# Side-chain swaps in a nanobody against RevA

The site on RevA, a fibronectin-binding protein of Borreliella, poses a problem of mixed chemistry. Its largely helical surface sets alanines and leucines among charged and polar residues, so a binder must cover nonpolar patches while accommodating groups that prefer water. All structures and outcomes here are computed predictions about the interface, not measurements.

Target sequence: MDSILSEISNFKNDTDDEKFKEYKNKINKLKERLKYVSNAELKEKITKLQGLFQDKLAAKLAALKLAKQTIEGLLDEDNAKQTIWKEAKLVGVTIKFRGSNASGKGEQMSKEAVEQIDKIIKFLEESTN

Starting nanobody: QVQLVETGGGLVQPGGSLRLSCTASGFTFSSSLMTWYRQAPGKQRELVAVISASGSYTNYTDSVRGRFTISRDNTKNMVYLQMNSLKPEDTAVYYCNVYGNNSWGQGTQVTVSS

A model of the two together, with the target as the first chain:
Amino acid sequence: MDSILSEISNFKNDTDDEKFKEYKNKINKLKERLKYVSNAELKEKITKLQGLFQDKLAAKLAALKLAKQTIEGLLDEDNAKQTIWKEAKLVGVTIKFRGSNASGKGEQMSKEAVEQIDKIIKFLEESTN
Amino acid sequence: QVQLVETGGGLVQPGGSLRLSCTASGFTFSSSLMTWYRQAPGKQRELVAVISASGSYTNYTDSVRGRFTISRDNTKNMVYLQMNSLKPEDTAVYYCNVYGNNSWGQGTQVTVSS
């Protein structure tokens, strides 16, 4: 229990999305093993652990939404790629662009980045629920 | 049932300040990430600021960074938005919410006009 708490306390907004799924599963298994335990101290530790995980998950999801919002509407080709890269790094996301995007410039790159960020948001919401 | 009541809006001149308050109920406030959104006429609602349950993490949309400060008081189930150096572009209805909730309060109108 203490090692799980320590790992979750180190979660940041750039923590890989698969780690959130992994640790949700660890918490669920721990809750099942301790379901009928009458020890109030252990129950309080489980509640604290779950609360910390939810706080870290919500912070990650909020950061992804803010990154998406910053990327939306970028039209200036010179700055769009740099801004998208910066925002993606802050939230631990690698953005891949499809083929040529010469036409549409910053707007097209912004749409592609938003799509990829949305997929990660959906993954987190589905796999940690 | 989640209930959110926003107060503190008003009419202010450019460069002025306002402090918004939000009273929240119907969920475990002290374990929830809280948000402020705003919606200008004819525009989509946008995320403005977020604060983690403990208050240790805050973040802002770029247009308000350095001018707005989100805070919370878990003993009173309240979240605040201190808005300094207000600009006409900040004119909007402001809404608080708990992260992930799709229901909204009435909001509070902020109008920045000379």

Numbering runs sequentially along each chain and follows no antibody scheme. At the start, the binder's L33 (CDR1), V50 (CDR2) and Y99 (CDR3) cover the target helix from A58 to K65. The binder's A53 and Y57 hydrogen-bond to target D55 and N13, respectively, while its L47, N59 and T61 meet target L66 and Q69. Each mutant is made from the best design so far, called the baseline, and compared with it.

## Y99T

Against the baseline, Y99T is predicted to bind far more weakly. The binder's Y99 lies across target A58, L61, A62 and K65, whereas the mutant has no reliable docking arrangement. A short, branched threonine probably cannot cover the same surface. The swap is dropped.

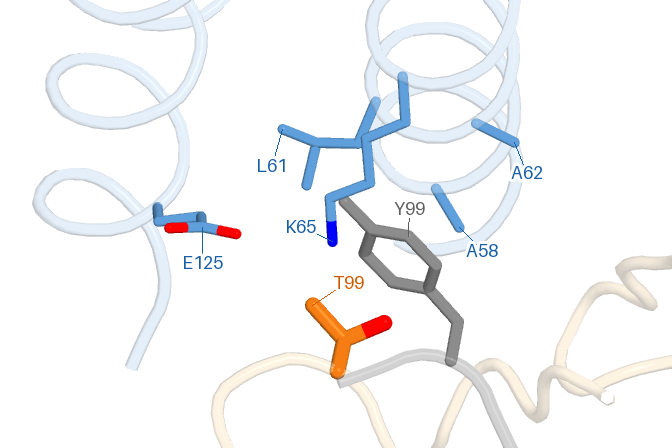
Y99T beside target A58, L61, A62 and K65, with the old side chain gray, the new one orange and target residues blue. Here and below, any dashes link polar atoms that lie close in one sampled model; the text goes by what most predictions agree on, which may be fewer bonds.

## S32K and G100N

In silico, S32K with G100N looks like an upgrade. Binder position 32 makes no lasting target contact before or after, while N100 grazes target E125, where glycine had no steady partner. Elsewhere, the binder's Y37 gains a hydrogen bond to target K65, and its L47 settles against the same lysine. The benefit may be indirect and cannot be assigned to either swap. Both enter the baseline.

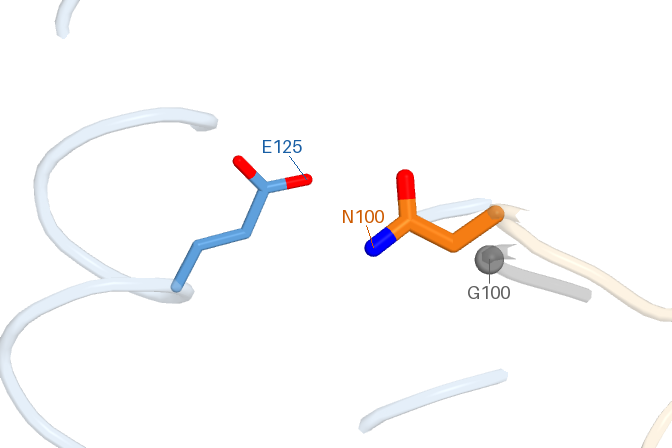
G100N beside target E125.

## A53I and Y99R

A53I with Y99R leaves a much weaker binder in the prediction. In the baseline, the backbone of binder A53 hydrogen-bonds to target D55, and binder Y99 rests on target L61 and A62. The mutant cannot be placed with confidence. Putting a charge on that nonpolar patch is a plausible cause, although isoleucine may also contribute. Neither swap is kept.

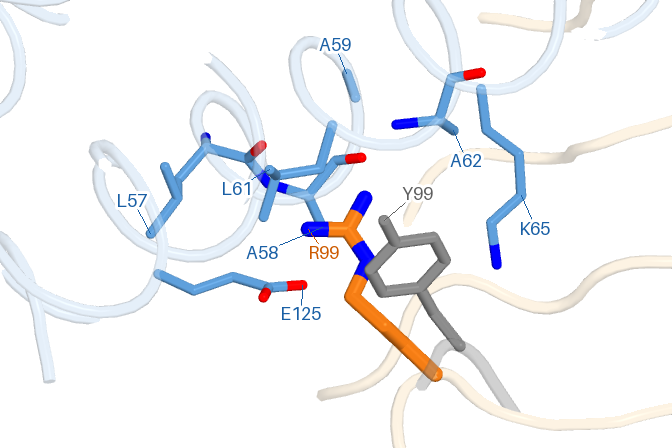
Y99R near target L57, A58, L61 and A62, with the mutant laid onto the earlier design's pose.

## S52T and Y99H

Predicted affinity decreases after S52T and Y99H. In CDR2, T52 presses against target D55 and A59, where serine only brushed D55. In CDR3, H99 keeps target L61 but loses A62, and the binder's Y37 and L47 release target K65. The smaller, more polar ring may cost more than threonine adds, though the effects are not separated. The baseline stands.

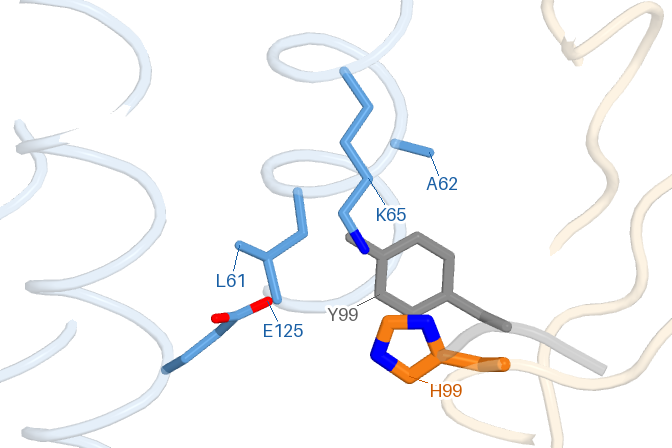
Y99H beside target L61, A62 and K65.

## Y99F

The Y99F mutant is predicted to bind more tightly than the baseline. Without the hydroxyl, the binder's ring extends its coverage from target L61 and A62 to A58 and K65 as well. Binder L33 gains contact with target A59, and binder D62 forms a salt bridge with target K86, although Y37 and L47 lose their hold on target K65. A wholly nonpolar ring appears to suit this patch better. F99 is carried forward.

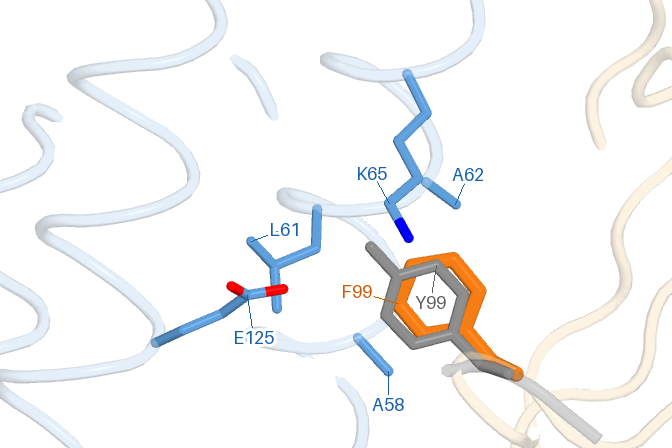
Y99F beside target A58, L61, A62 and K65.

## N100R

For predicted binding, N100R is roughly neutral. The binder's N100 hydrogen-bonds to target K65, while the longer arginine bonds to target T128. Binder F99 trades target A62 and K65 for L57, binder L47 picks up A62, and the salt bridge to target K86 disappears. Gains and losses seem to cancel, and the baseline retains N100.

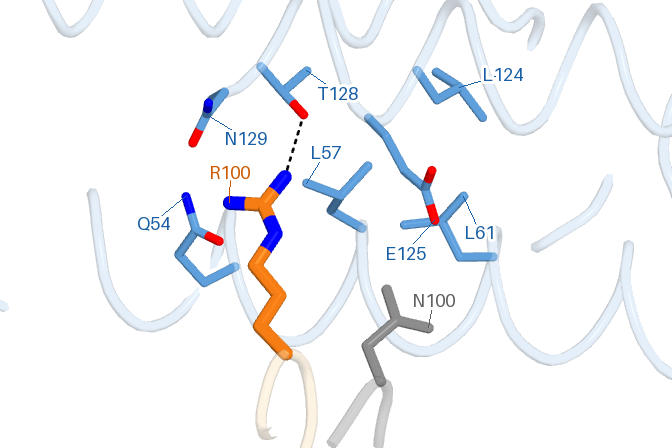
N100R near target Q54, L57, E125 and T128.

## S52N, A53S, S54G and Y57F

Relative to the baseline, the mutant with S52N, A53S, S54G and Y57F is expected to bind far more weakly. Beforehand, binder residues 52 to 54 border target D55, and binder Y57 hydrogen-bonds to target N13 while lying against it and A59. No dependable pose emerges afterward. Phenylalanine cannot make the hydroxyl's bond, and glycine may loosen CDR2, but no single cause is established. All are discarded.

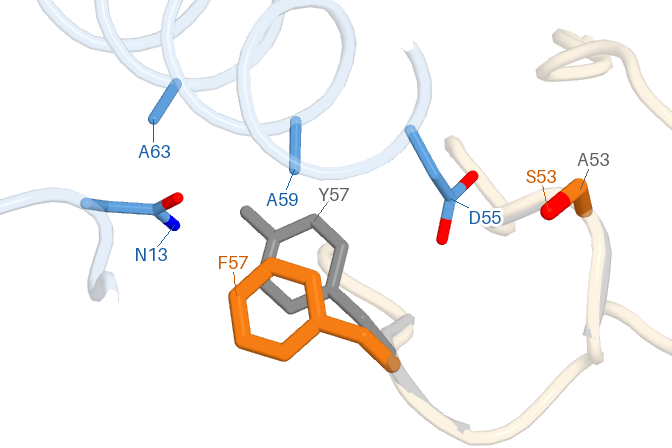
Y57F and A53S near target N13, D55, A59 and A63, with the mutant laid onto the earlier design's pose.

## S52P, S54D, Y57K and N100R

Modelling S52P, S54D, Y57K and N100R together points to an upgrade. The binder's R100 hydrogen-bonds to target Q54 and T128 in place of K65. As with N100R alone, binder F99 shifts toward target L57, binder L47 gains A62, and the K86 salt bridge is lost.

CDR2 itself loses contact. P52 skims target D55 as serine did, D54 has no steady partner, and K57 gives up target N13 and A59 for a light touch on K12. The bond to N13 is therefore dispensable here. Since N100R alone is predicted to be neutral, the CDR2 swaps probably contribute as a group, perhaps through loop shape. The whole set joins the baseline.

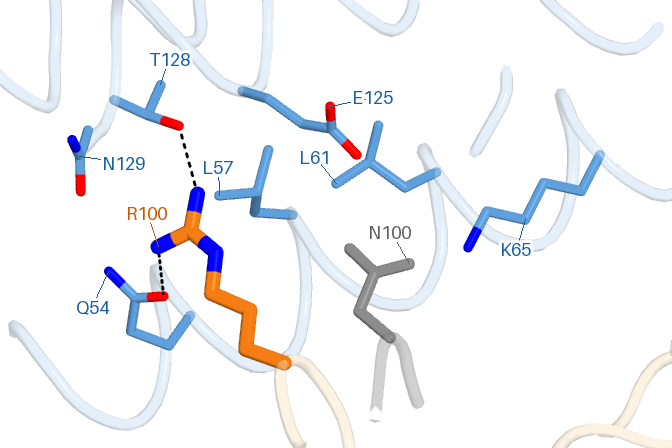
N100R near target Q54, K65, E125 and T128.

## F99Y

F99Y leaves a binder predicted to be much weaker. The binder's F99 now sits against target L57, A58 and L61, and restoring the hydroxyl yields no trustworthy pose. Earlier designs accommodate tyrosine, so the ring's new setting among leucines may be less forgiving of a polar group. F99 stays.

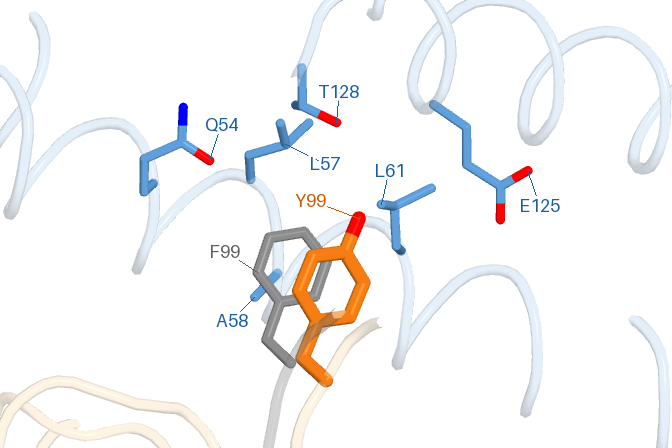
F99Y beside target Q54, L57, A58 and L61.

## K32R, L33Y, P52A and A53G

Computed affinity falls with K32R, L33Y, P52A and A53G. In CDR1, R32 loses the lysine's faint contact with target D55, while Y33 keeps target A58 and A59 and adds D55. In CDR2, A52 grazes D55 as proline did, but G53 loses the backbone hydrogen bond to it. Glycine still has the backbone groups, so a more flexible loop may be responsible, though no swap is isolated. None is retained.

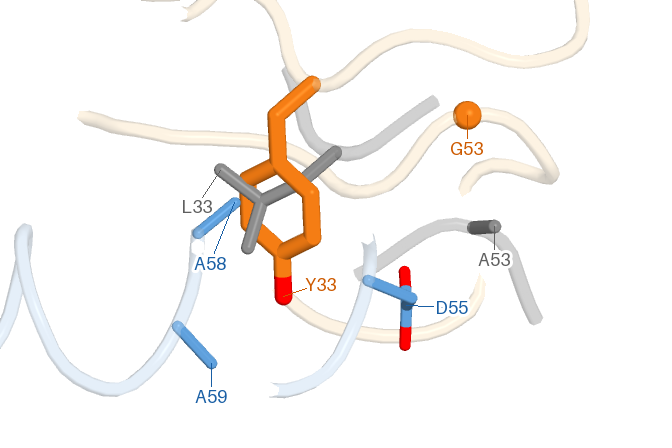
L33Y and A53G beside target D55, A58 and A59.

## L33I, P52D, N59F and R100A

The mutant carrying L33I, P52D, N59F and R100A is expected to be a far looser binder, and its placement is uncertain. The swaps alter the binder residues facing target A58 and A59, D55, L66, and Q54 and T128, respectively. Alanine cannot reproduce the arginine's hydrogen bonds, and aspartate may repel target D55, but the blame cannot be apportioned. The baseline is unchanged.

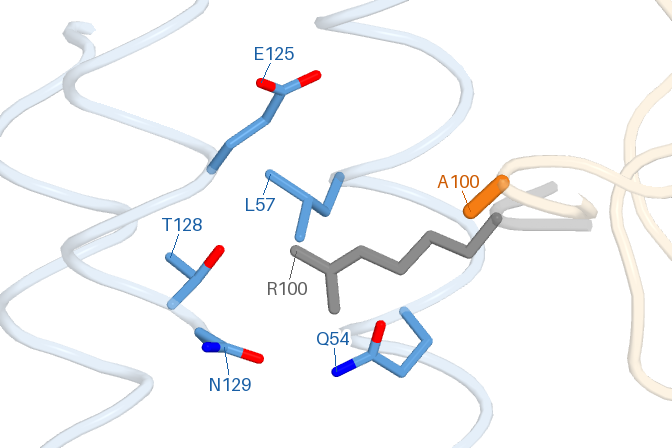
R100A near target Q54, E125 and T128, with the mutant laid onto the earlier design's pose.

## R100N

R100N is detrimental to predicted binding. The binder's hydrogen bonds to target Q54 and T128 give way to glancing contacts with K65 and E125, and binder F99 slips from target L57 back to A62. Arginine's reach appears useful with the revised CDR2, even though the two residues perform alike before that revision. R100 remains.

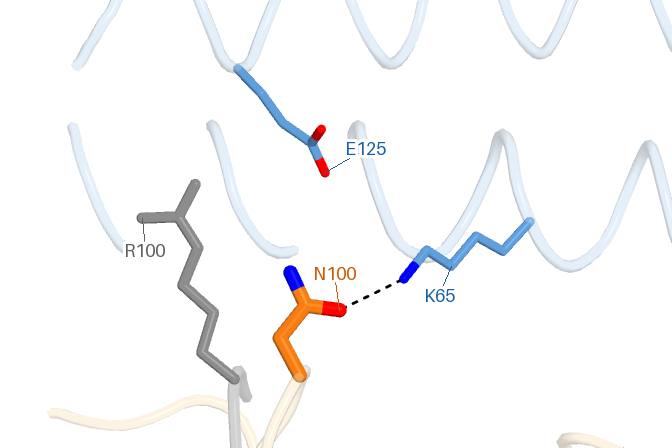
R100N beside target K65 and E125, with the old binder laid onto the new pose.

## K57L and F99R

Compared with the baseline, K57L with F99R is modelled as binding much more weakly. The binder's new leucine only skims target F11, K12, N13 and K56, where lysine touched K12. Binder R99 keeps target A58 but loses L57 and L61. The framework shifts too, leaving target A62 and gaining contacts with K65, L66 and Q69. These seem a poor exchange for the ring's nonpolar contacts, although the leucine's share is unknown. Both swaps are dropped.

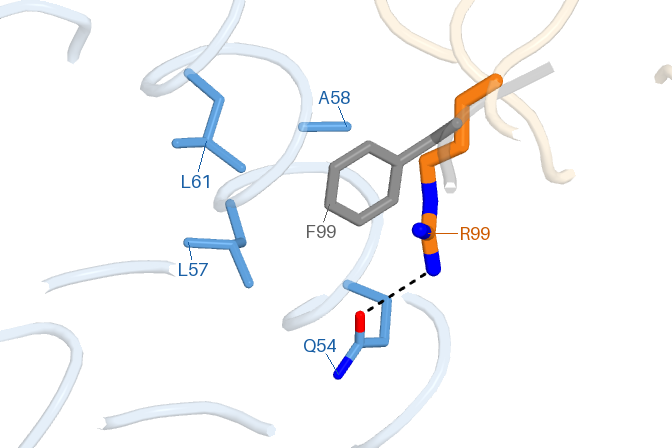
F99R beside target Q54, L57, A58 and L61.

## L33Y and A53Y

In the calculation, L33Y with A53Y looks like a large downgrade. Binder Y33 meets target A58 and A59 just as leucine does. Binder Y53 leans on target D55, but the backbone hydrogen bond is gone. The bulky rings may hold the loop out of bonding position, though either could be responsible. Neither is adopted.

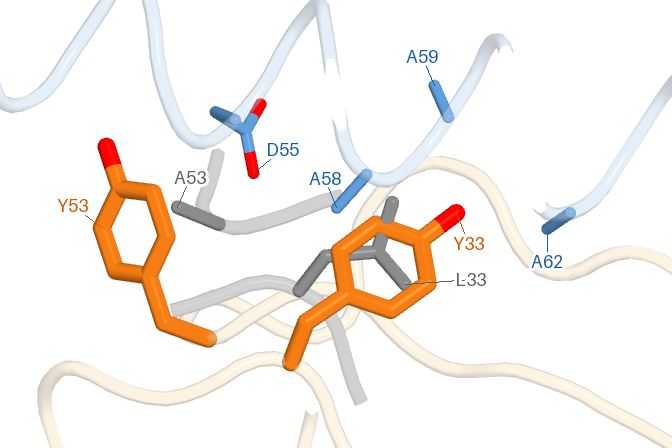
L33Y and A53Y beside target D55, A58, A59 and A62.

## K57F and F99Y

K57F with F99Y gives a much weaker predicted binder. Binder F57 makes firmer contact with target K12, but Y99 leaves target L57 and L61, resting on A58 and A62. The binder's E46 bonds to target Q69 and its R65 pairs with target E87, while its L47 loses A62 and its D54 approaches the like-charged target D55. F99Y alone is also predicted to be strongly unfavorable, making it the likelier cause. The baseline stands.

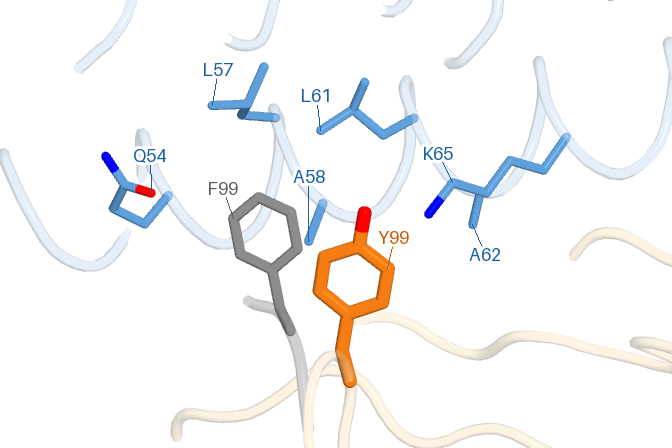
F99Y beside target L57, A58, L61 and A62.

## L33H

Predicted affinity drops sharply after L33H. The binder's leucine covers target A58 and A59, whereas the histidine mutant finds no convincing pose. Alanine methyl groups offer a polar ring no hydrogen-bond partner, which may explain the loss. L33 is retained.

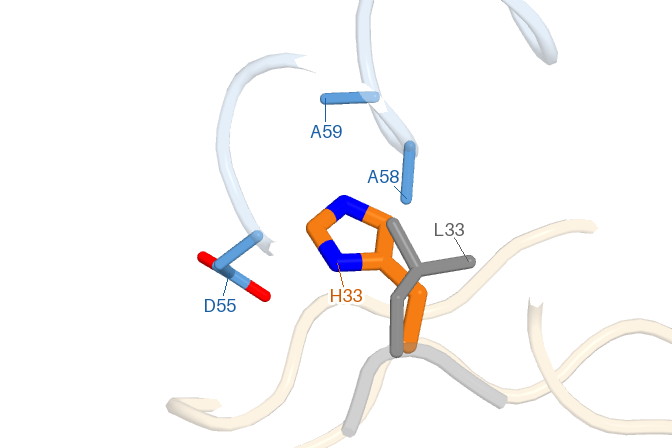
L33H beside target D55, A58 and A59.

## A53M

The A53M mutant is modelled as a tighter binder than the baseline. Binder M53 preserves the backbone hydrogen bond to target D55 and adds side-chain contact with L52 and D55. Its flexible, unbranched chain apparently reaches new nonpolar surface without displacing the loop. M53 is carried forward.

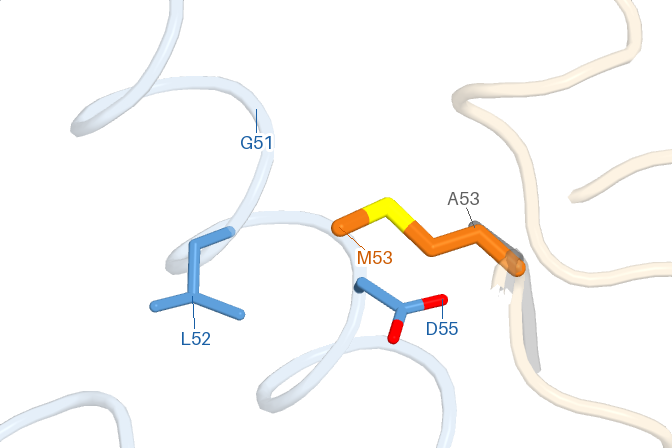
A53M beside target G51, L52 and D55.

## N59A

For predicted binding, N59A is strongly detrimental. The binder's N59 lies against target L66, which alanine scarcely reaches. Even a polar side chain can supply useful packing, and shortening this one probably leaves a gap. The swap is dropped.

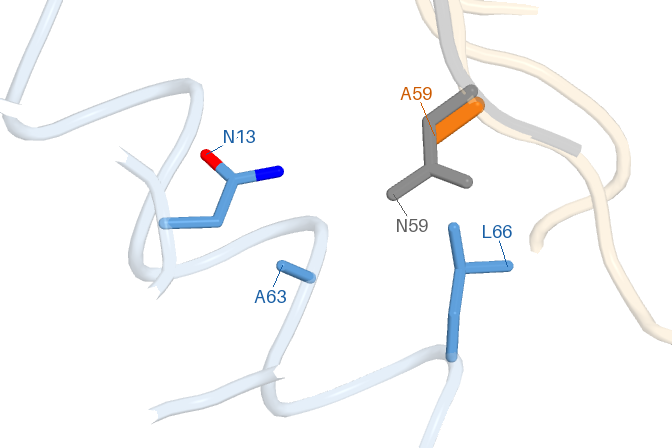
N59A near target N13, A63 and L66.

## The resulting design

The best design is the A53M mutant, which differs from the start by S32K, S52P, A53M, S54D, Y57K, Y99F and G100R. It is predicted to bind far better than the starting nanobody, and its interface is modelled with confidence.

Final sequence: QVQLVETGGGLVQPGGSLRLSCTASGFTFSSKLMTWYRQAPGKQRELVAVIPMDGSKTNYTDSVRGRFTISRDNTKNMVYLQMNSLKPEDTAVYYCNVFRNNSWGQGTQVTVSS

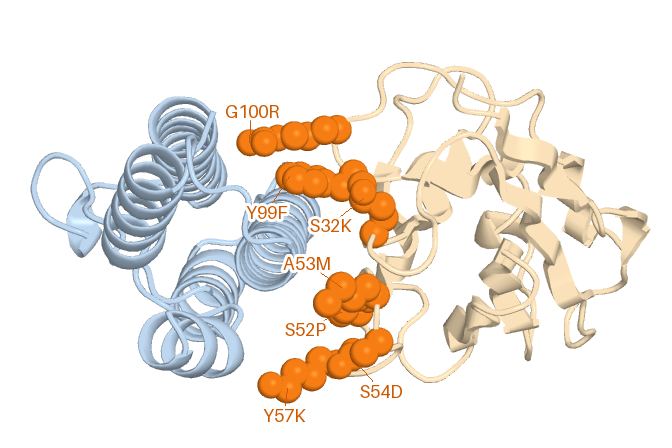
The final complex, with the target pale blue, the binder pale orange and side chains that differ from the start shown as orange spheres.

## What this target wants from a binder

The predictions favor nonpolar cover along the target helix, with hydrogen bonds around its edges. The binder's F99 supplies a nonpolar ring for target L57, A58 and L61, and its L33 an aliphatic chain for A58 and A59. Binder position 53 does best with flexible methionine, which reaches target L52 while keeping the backbone bond to D55. With the revised CDR2, binder position 100 favors a long hydrogen-bond donor, arginine, which reaches target Q54.

Binder position 59 needs enough length to meet target L66, as asparagine has. The binder's L47 and V50 cover target A62, with L47 also meeting L66, and its L47 backbone and T61 bond to target Q69. These framework and CDR2 residues are never swapped, so their alternatives are unknown. Like charges remain between binder K57 and target K56, and between binder D62 and target E87.

The predictions argue against small or polar replacements for the binder's F99, including tyrosine, against histidine at 33 and against alanine at 59. With less certainty, because the evidence comes from combined swaps, they also disfavor arginine at 99, tyrosine at 33 and changes that cost position 53 its backbone hydrogen bond.